Nanobody substitutions against a LytTR-type domain

The nanobody covers a surface of the HTH LytTR-type domain-containing protein from [Eubacterium] infirmum that comprises the charged N-terminus, the strand that follows it, and a nearby helix with its flanking loops.

Target: MEDRYIVYKTNKVVRRVGLDEILYIESVGRRIRLETECSSLFYYDKLSELAASFDESFCRAMSSCYVNLSKVRLMSGGIVNFSCGKALVLCRDSFLKVKKEFYQYLIK

Starting nanobody: QVQLQESGGGLVMTGGSLRLSCAVSGRTSGINNYAWFRQAPGKEREFVSGMNWNSGSTYSADSVKDRFTISRDKTKNTVYLQMNSLKPEDTAVYYCAAPGPNVYTRGTKPRDYAYWGQGTQVTVSS

Backbone model:
Amino acid sequence: MEDRYIVYKTNKVVRRVGLDEILYIESVGRRIRLETECSSLFYYDKLSELAASFDESFCRAMSSCYVNLSKVRLMSGGIVNFSCGKALVLCRDSFLKVKKEFYQYLIK
Amino acid sequence: QVQLQESGGGLVMTGGSLRLSCAVSGRTSGINNYAWFRQAPGKEREFVSGMNWNSGSTYSADSVKDRFTISRDKTKNTVYLQMNSLKPEDTAVYYCAAPGPNVYTRGTKPRDYAYWGQGTQVTVSS
Repeated sequence: MEDRYIVYKTNKVVRRVGLDEILYIESVGRRIRLETECSSLFYYDKLSELAASFDESFCRAMSSCYVNLSKVRLMSGGIVNFSCGKALVLCRDSFLKVKKEFYQYLIK
Repeated sequence: QVQLQESGGGLVMTGGSLRLSCAVSGRTSGINNYAWFRQAPGKEREFVSGMNWNSGSTYSADSVKDRFTISRDKTKNTVYLQMNSLKPEDTAVYYCAAPGPNVYTRGTKPRDYAYWGQGTQVTVSS
């Protein structure tokens, strides 16, 4: 059971988001995008600071994006496909890096 | 990043008391929890006690909850572990730990914590 969580807070909403709910995280301007199965959540935070709490399931695809490998079903054609059906398109270099780390994650 | 430095360890007789300190410095903004772990020789690092920095609420392993008390002094940026009624089984290196900024946890596993001190030895003799 995952005990770690982020408090997502906007002017209208306060929500607990467990790290195990996150498919991928990216920086978008001054905000963080938390992509979950059901929602894309945007709020002010700093990705480099959040990343201090990431474990081996979170792969740094690039400086602005981490992928939760525990949520990935398959990777093909530049696309990371999550078990829930959502997808993330990565540029070639990021895709190759994440693909290598996904393979290592699976065989460990 | 946040820096954690333990002190106060030493040799004490069974039944004795010690107070450990964890000096917190560096980049502390957004750190919401601190915890104590310990590691006896040949064993895995195990949770002892933790607290929410702002509220002061605490949580402790069952084996120590009647004898050990975690606390903090916000003006000194220090977390404490008061250890009473010490037993030989409490002999270990004690570590202070914190999660990364803006992440919350009441977890009891080492993987729940991102930053660690170097540890202080506690030895309880018969």

Numbering is sequential along each chain, without an antibody scheme. Initially, binder CDR3 makes most of the contacts, reaching target Arg4, Tyr5 and Val7 near the N-terminus and Asp45, Glu49, Ala52, Ser53 and Asp55 in and around the helix. All structures and binding effects here are computed estimates that await experimental testing. Each step is compared with the parent sequence, meaning the best design so far.

1. Pro101Thr is disfavored by the calculation. Binder Pro101, in CDR3, rests against Glu49 of the target helix, and threonine keeps that contact. The contacts do not explain the decline, though the proline ring may help hold the loop in shape. Proline stays.

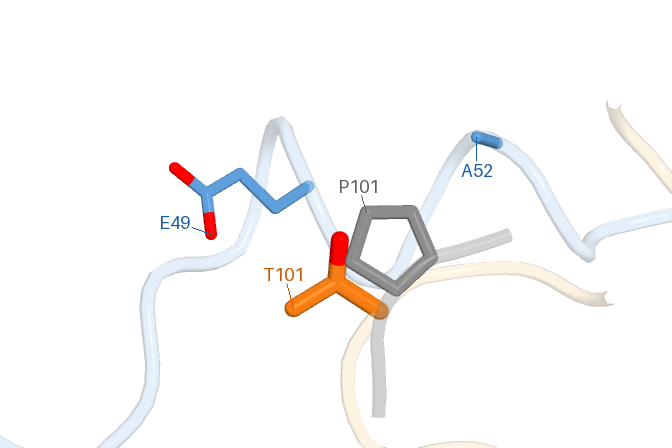
Pro101Thr, with the old side chain in gray, the new one in orange, and target Glu49 and Ala52 in blue. Dashes in these pictures mark polar contacts in a single prediction; the text goes by what most predictions agree on, which may be fewer bonds.

2. Pro99Ile gives a better predicted binder. This CDR3 proline only grazes target Ser53, whereas isoleucine lies against target Arg4, whose long side chain offers some nonpolar surface. Binder Asn102 also gains a hydrogen bond to target Glu49. Either change may contribute, and Ile99 enters the parent sequence.

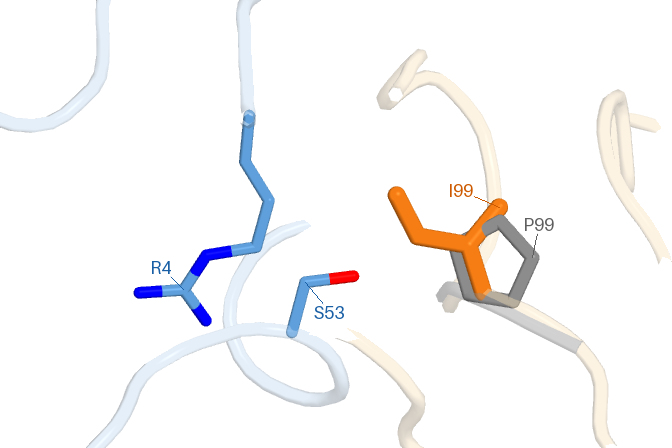
Pro99Ile beside target Arg4 and Ser53.

3. Pro101Leu, Tyr104Phe, Thr105Val and Tyr115Arg, all in CDR3, are together strongly disfavored. In the parent, Tyr104 pairs its backbone with target Tyr5, and Thr105 hydrogen-bonds to the backbone of target Asp3. The variant cannot be placed reliably. Losing the threonine hydroxyl or the proline ring could matter, but neither is isolated here, and the set is dropped.

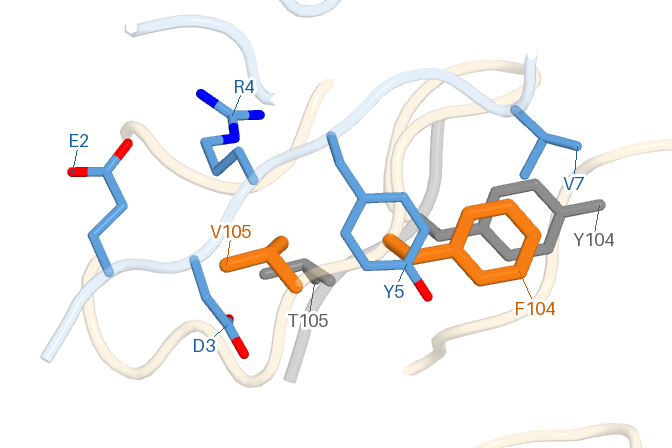
Tyr104Phe and Thr105Val with target Glu2, Asp3, Arg4, Tyr5 and Val7.

4. Val103Asp makes a far poorer predicted binder and is discarded. The CDR3 valine sits against Ser53 of the target helix, while the aspartate variant has no dependable bound structure. A likely reason is the cost of taking a carboxylate out of water to fill a site suited to a small nonpolar group.

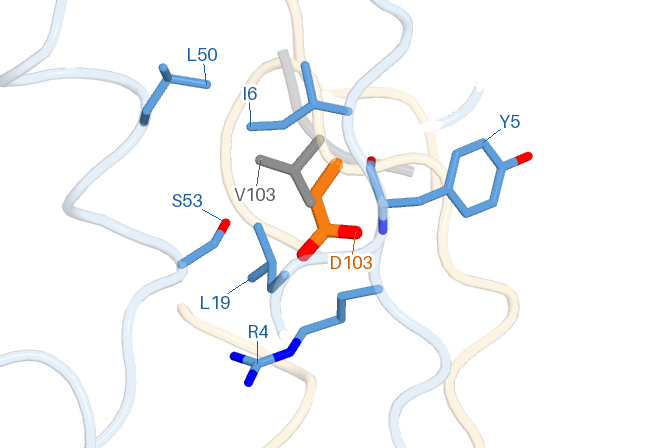
Val103Asp laid onto the parent's pose, among target Arg4, Tyr5, Ile6, Leu19, Leu50 and Ser53.

5. Asn102Arg is disfavored by the calculation. In CDR3, Asn102 hydrogen-bonds to target Asp45 and Glu49. Arginine instead forms a salt bridge with Asp45 and lies along Asp45, Glu49 and Leu50. Binder Pro101 and Thr105 gain hydrogen bonds, but Ile99 loses target Arg4. The loop may be shifting at a cost that offsets the new charge pair. The parent sequence keeps asparagine.

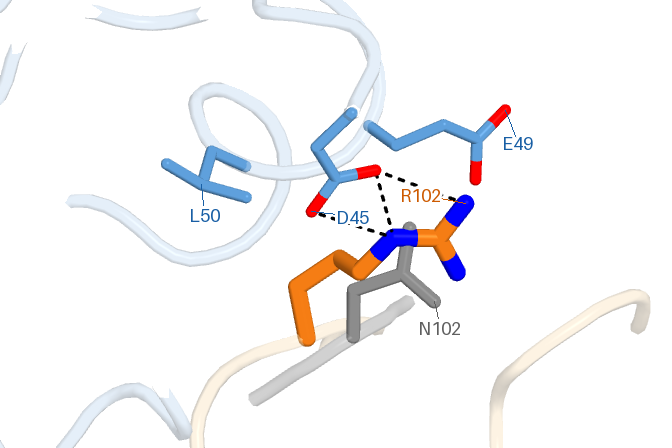
Asn102Arg with target Asp45, Glu49 and Leu50.

6. Thr105Ser leaves predicted binding about the same. Serine retains a hydroxyl at this CDR3 position, still hydrogen-bonds to target Asp3 and still touches Arg4, although binder Ile99 loses its own Arg4 contact. The threonine methyl group appears dispensable, but the substitution is not adopted.

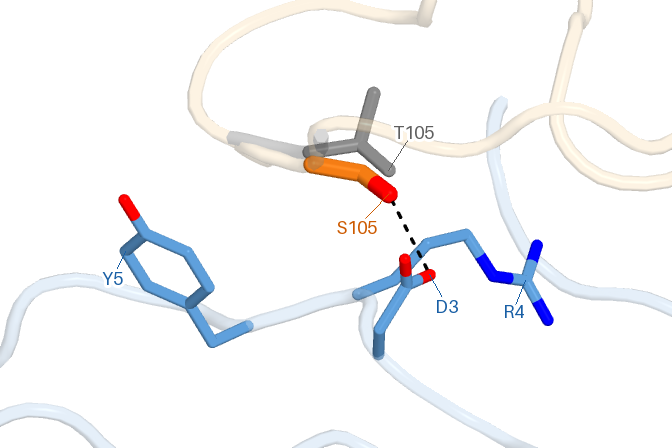
Thr105Ser next to target Asp3, Arg4 and Tyr5.

7. Arg27Met, in CDR1, is neutral in the calculation. Although Arg27 forms a salt bridge with target Glu49 in the starting model, it has no persistent contact in the current parent, and methionine makes none either. That fits a peripheral position, and arginine remains.

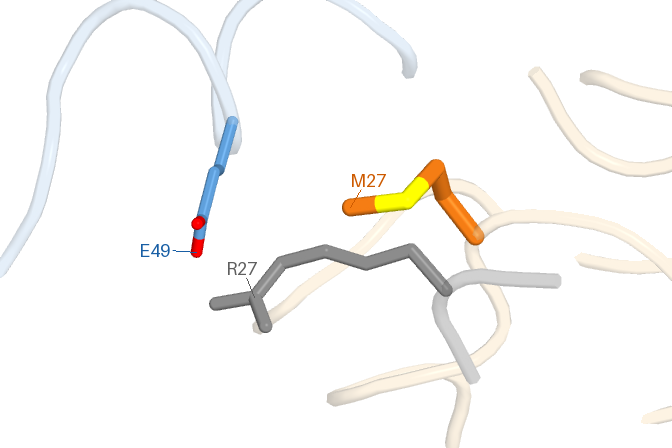
Arg27Met shown with target Glu49.

8. Asn102Ser yields a poorer predicted binder. Serine keeps the hydrogen bond to target Asp45 and touches Leu50, but the bond to Glu49 disappears. The shorter side chain probably cannot span both acidic residues. The parent sequence is unchanged.

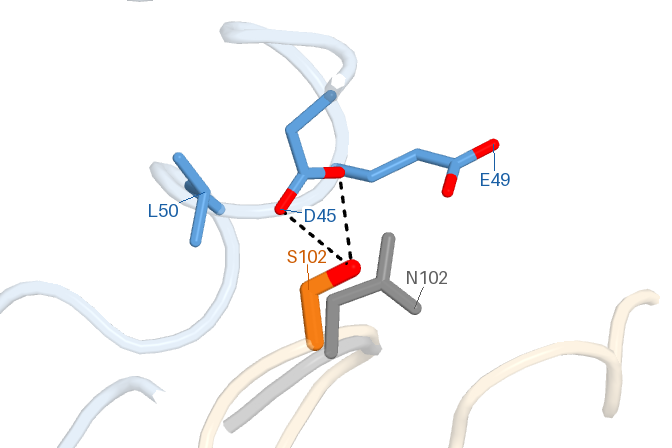
Asn102Ser facing target Asp45, Glu49 and Leu50.

9. Asn52Arg in CDR2, combined with Asn102Arg, Thr108Ala and Ala114Gln in CDR3, is disfavored. Binder Arg52 gains a hydrogen bond to target Tyr5, Gln114 gains one to the backbone of target Ser53, and Arg102 pairs with target Asp45. Meanwhile, binder Ile99 and Thr105 lose their packing against target Arg4, Pro101 loses target Glu49, and binder Arg106 approaches the like-charged target Arg16. The new polar contacts may not repay these costs, and the set is not retained.

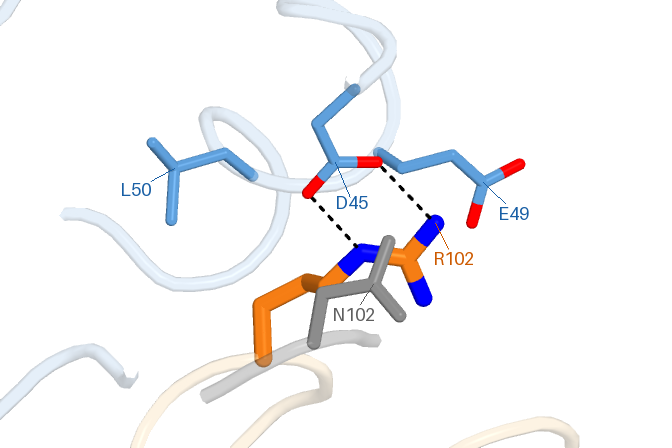
Asn102Arg in the combined variant, with target Asp45, Glu49 and Leu50.

10. Ile99Leu, Pro101Glu, Arg106Ile and Gly107Phe produce a much poorer predicted binder and are set aside. The parent's Ile99 and Pro101 touch target Arg4 and Glu49 respectively, but the altered CDR3 gives no trustworthy complex. Glutamate near target Glu49 could be repelled, and replacing proline and glycine could reshape the loop. These effects cannot be separated.

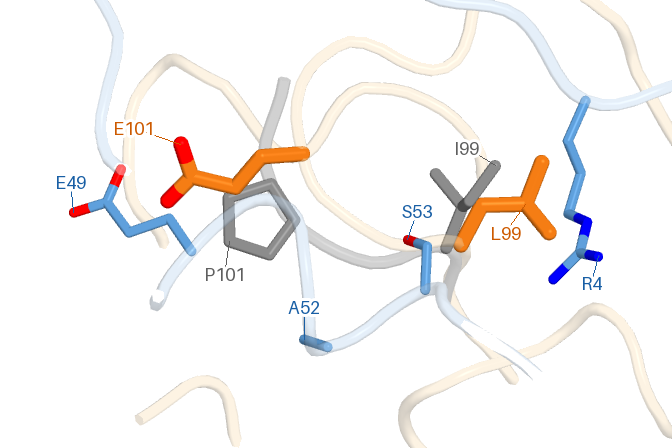
Pro101Glu and Ile99Leu overlaid on the parent's pose, with target Arg4, Glu49, Ala52 and Ser53.

11. Ile99Gln, Gly107Lys, Asp112Trp and Ala114Tyr are heavily disfavored as a group. Among these CDR3 residues, Ile99 and Asp112 both lean on target Arg4. Replacing Asp112 removes a negative charge near target Glu2 and Asp3, yet the variant finds no reliable placement. Added bulk or lost packing may be responsible, and the parent sequence stands.

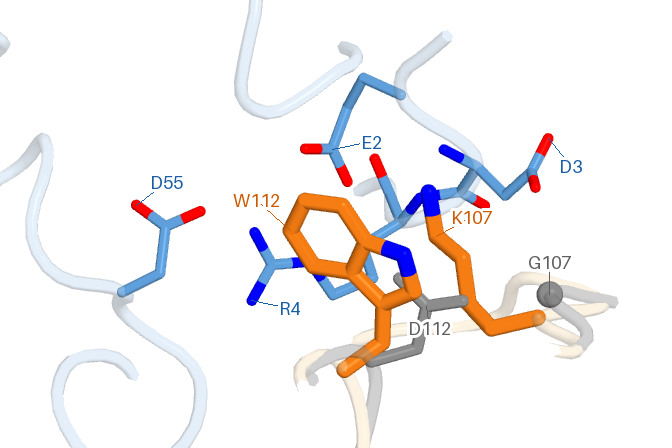
Asp112Trp and Gly107Lys laid onto the parent's pose, near target Glu2, Asp3, Arg4 and Asp55.

12. Arg106Ile alone gives a far poorer predicted binder. This CDR3 arginine only brushes target Asp3, and the variant's bound position is uncertain, so direct contacts do not explain the size of the drop. The loop may need a polar residue here. The substitution is dropped, and it may also have contributed to the result of step 10.

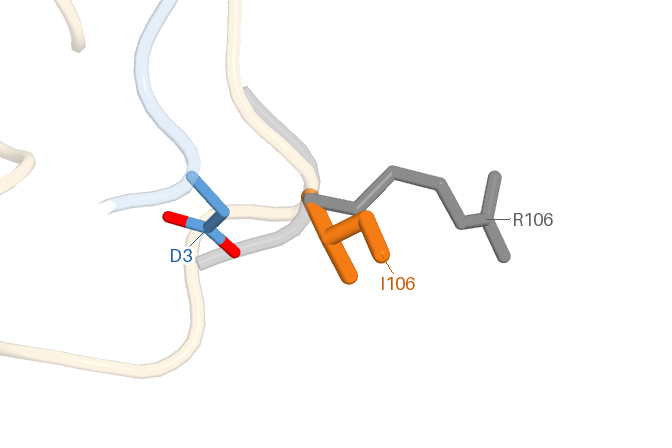
Arg106Ile near target Asp3.

13. Gly100Ser, Tyr104Leu, Arg106Ile and Gly107Ser are strongly disfavored by the calculation. In the parent's CDR3, the Gly100 backbone hydrogen-bonds to target Ser53, and Tyr104 lies against target Tyr5 and Val7. No credible complex emerges for the variant. Because Arg106Ile is so damaging alone, this step says little about the other three substitutions. None is kept.

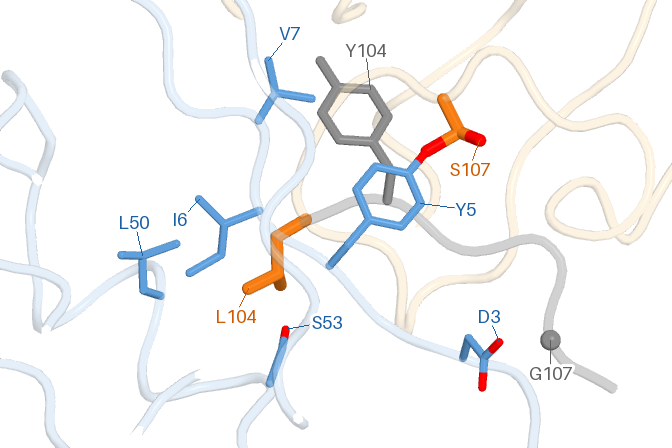
Tyr104Leu and Gly107Ser with target Asp3, Tyr5, Ile6, Val7, Leu50 and Ser53.

14. Ile99Pro, Asn102Arg, Thr105Ser and Arg106Glu are jointly favored by the calculation, and this variant becomes the parent sequence. The restored Pro99 gives up target Arg4. Binder Arg102 forms a salt bridge with target Asp45 and, along with Val103, touches target Leu50. Ser105 rests against target Asp3 and Arg4, and Glu106 makes a backbone hydrogen bond to Asp3 despite their like charges. Individually, in the Ile99 background, Asn102Arg is disfavored and Thr105Ser is neutral. The gain may therefore come from Glu106 or from the combination reshaping CDR3, but no variant separates these possibilities.

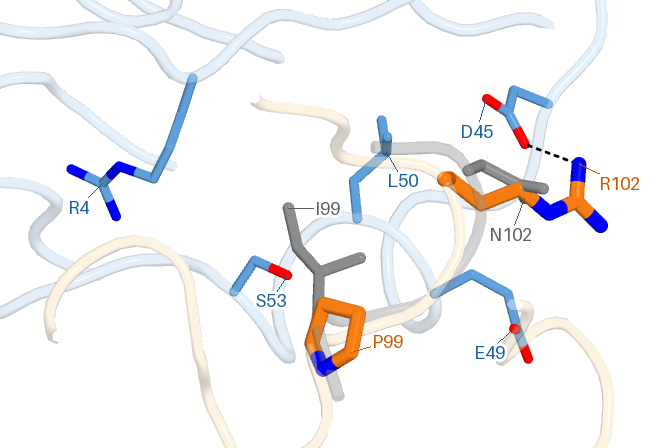
Asn102Arg and Ile99Pro with target Arg4, Asp45, Glu49, Leu50 and Ser53.

15. Tyr104Trp results in a much poorer predicted binder. Tyrosine pairs backbone to backbone with Tyr5 of the target strand and packs against Tyr5 and Val7. With tryptophan, the binding mode is unresolved. Its larger ring may not fit while that backbone pairing holds, so aromatic character alone seems insufficient. Tyrosine stays.

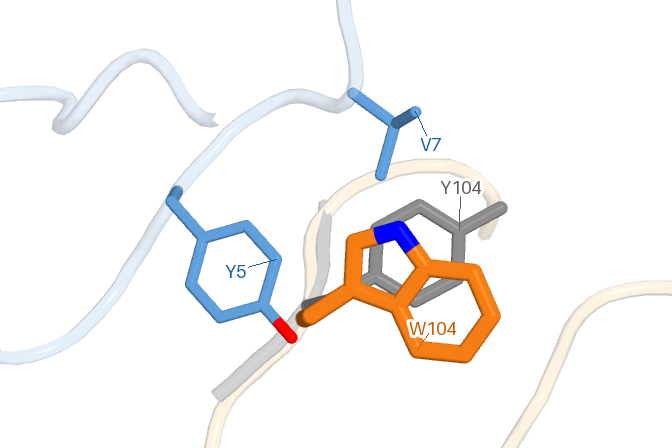
Tyr104Trp alongside target Tyr5 and Val7.

16. Pro101Ser is sharply disfavored. Proline rests on target Glu49, whereas the serine variant cannot be positioned with confidence. Together with step 1, this suggests that a small hydroxyl side chain cannot replace the rigidity and nonpolar surface of the ring. The parent sequence keeps Pro101.

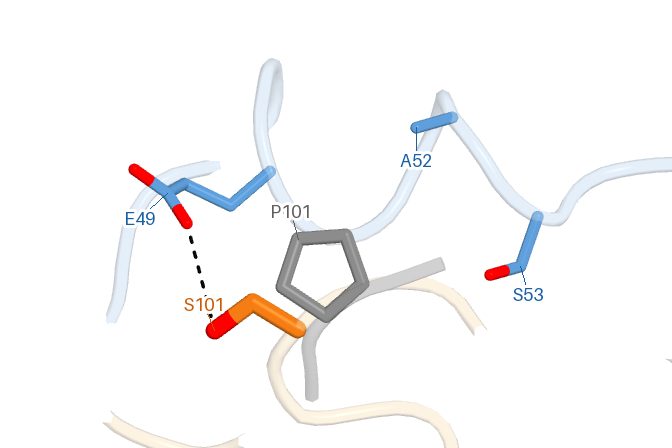
Pro101Ser beside target Glu49, Ala52 and Ser53.

17. Val103Leu makes a far poorer predicted binder and is discarded. Valine nestles among target Arg4, Leu50 and Ser53, while leucine leaves no well-defined complex. Since both aspartate and leucine fare badly, the site seems to require valine's compact, beta-branched shape, with hydrophobicity alone not enough.

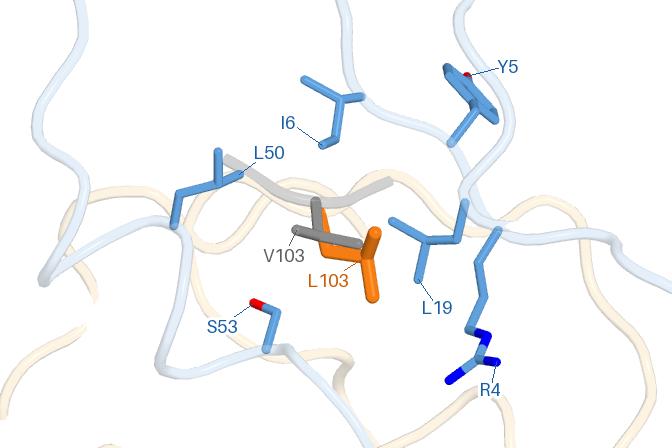
Val103Leu overlaid on the parent's pose, among target Arg4, Tyr5, Ile6, Leu19, Leu50 and Ser53.

18. Tyr34Arg, in CDR1, is strongly favored by the calculation and is carried forward. Neither side chain makes a lasting target contact, and binder Val103 loses its contact with target Leu50, so the contacts do not explain the gain. Arginine might support the CDR3 conformation or complement this largely acidic surface from a distance.

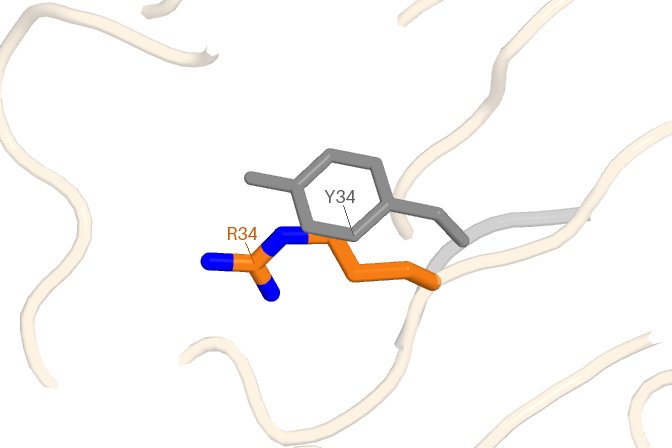
Tyr34Arg, with no target residue close enough to be drawn.

The design from step 18 is the best overall, a far better predicted binder than the start, with a confidently modelled interface. It differs from the start by Tyr34Arg, Asn102Arg, Thr105Ser and Arg106Glu.

Final nanobody: QVQLQESGGGLVMTGGSLRLSCAVSGRTSGINNRAWFRQAPGKEREFVSGMNWNSGSTYSADSVKDRFTISRDKTKNTVYLQMNSLKPEDTAVYYCAAPGPRVYSEGTKPRDYAYWGQGTQVTVSS

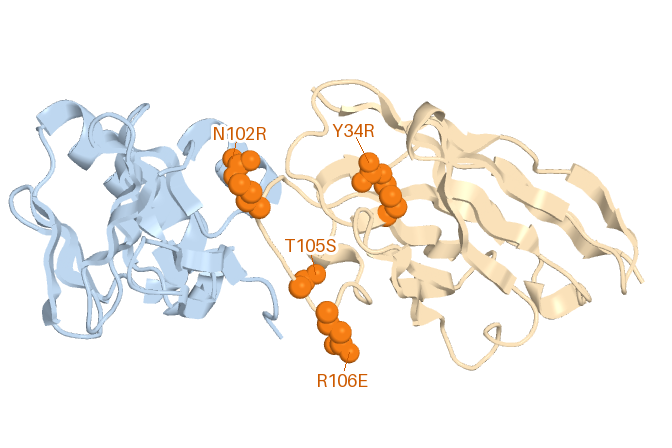
The final complex, with the target in pale blue, the binder in pale orange, and side chains that differ from the start as orange spheres.

For this target, the predictions favor a CDR3 that spans helix and strand with a closely fitted core. On the helix side, binder Gly100 offers its backbone to target Ser53, rigid Pro101 rests on target Glu49, and compact Val103 fits against target Arg4 and Ser53. On the strand side, binder Tyr104 pairs with the target Tyr5 backbone and covers Tyr5 and Val7.

Around this core, the predictions favor polar and charged side chains. Binder Arg102 pairs with target Asp45 and Glu49, while small Ser105 and the Glu106 backbone meet target Asp3. These three are favored as a set with Pro99, although isoleucine is preferred at 99 in the starting loop. Binder Arg111, never varied, forms salt bridges with target Glu2 and Asp55, and Arg34 helps without steady contact.

The calculations argue against serine or threonine at binder position 101, serine at 102, aspartate or leucine at 103, tryptophan at 104 and isoleucine at 106. They also caution against counting a new salt bridge or hydrogen bond as a gain when it comes at the expense of existing packing.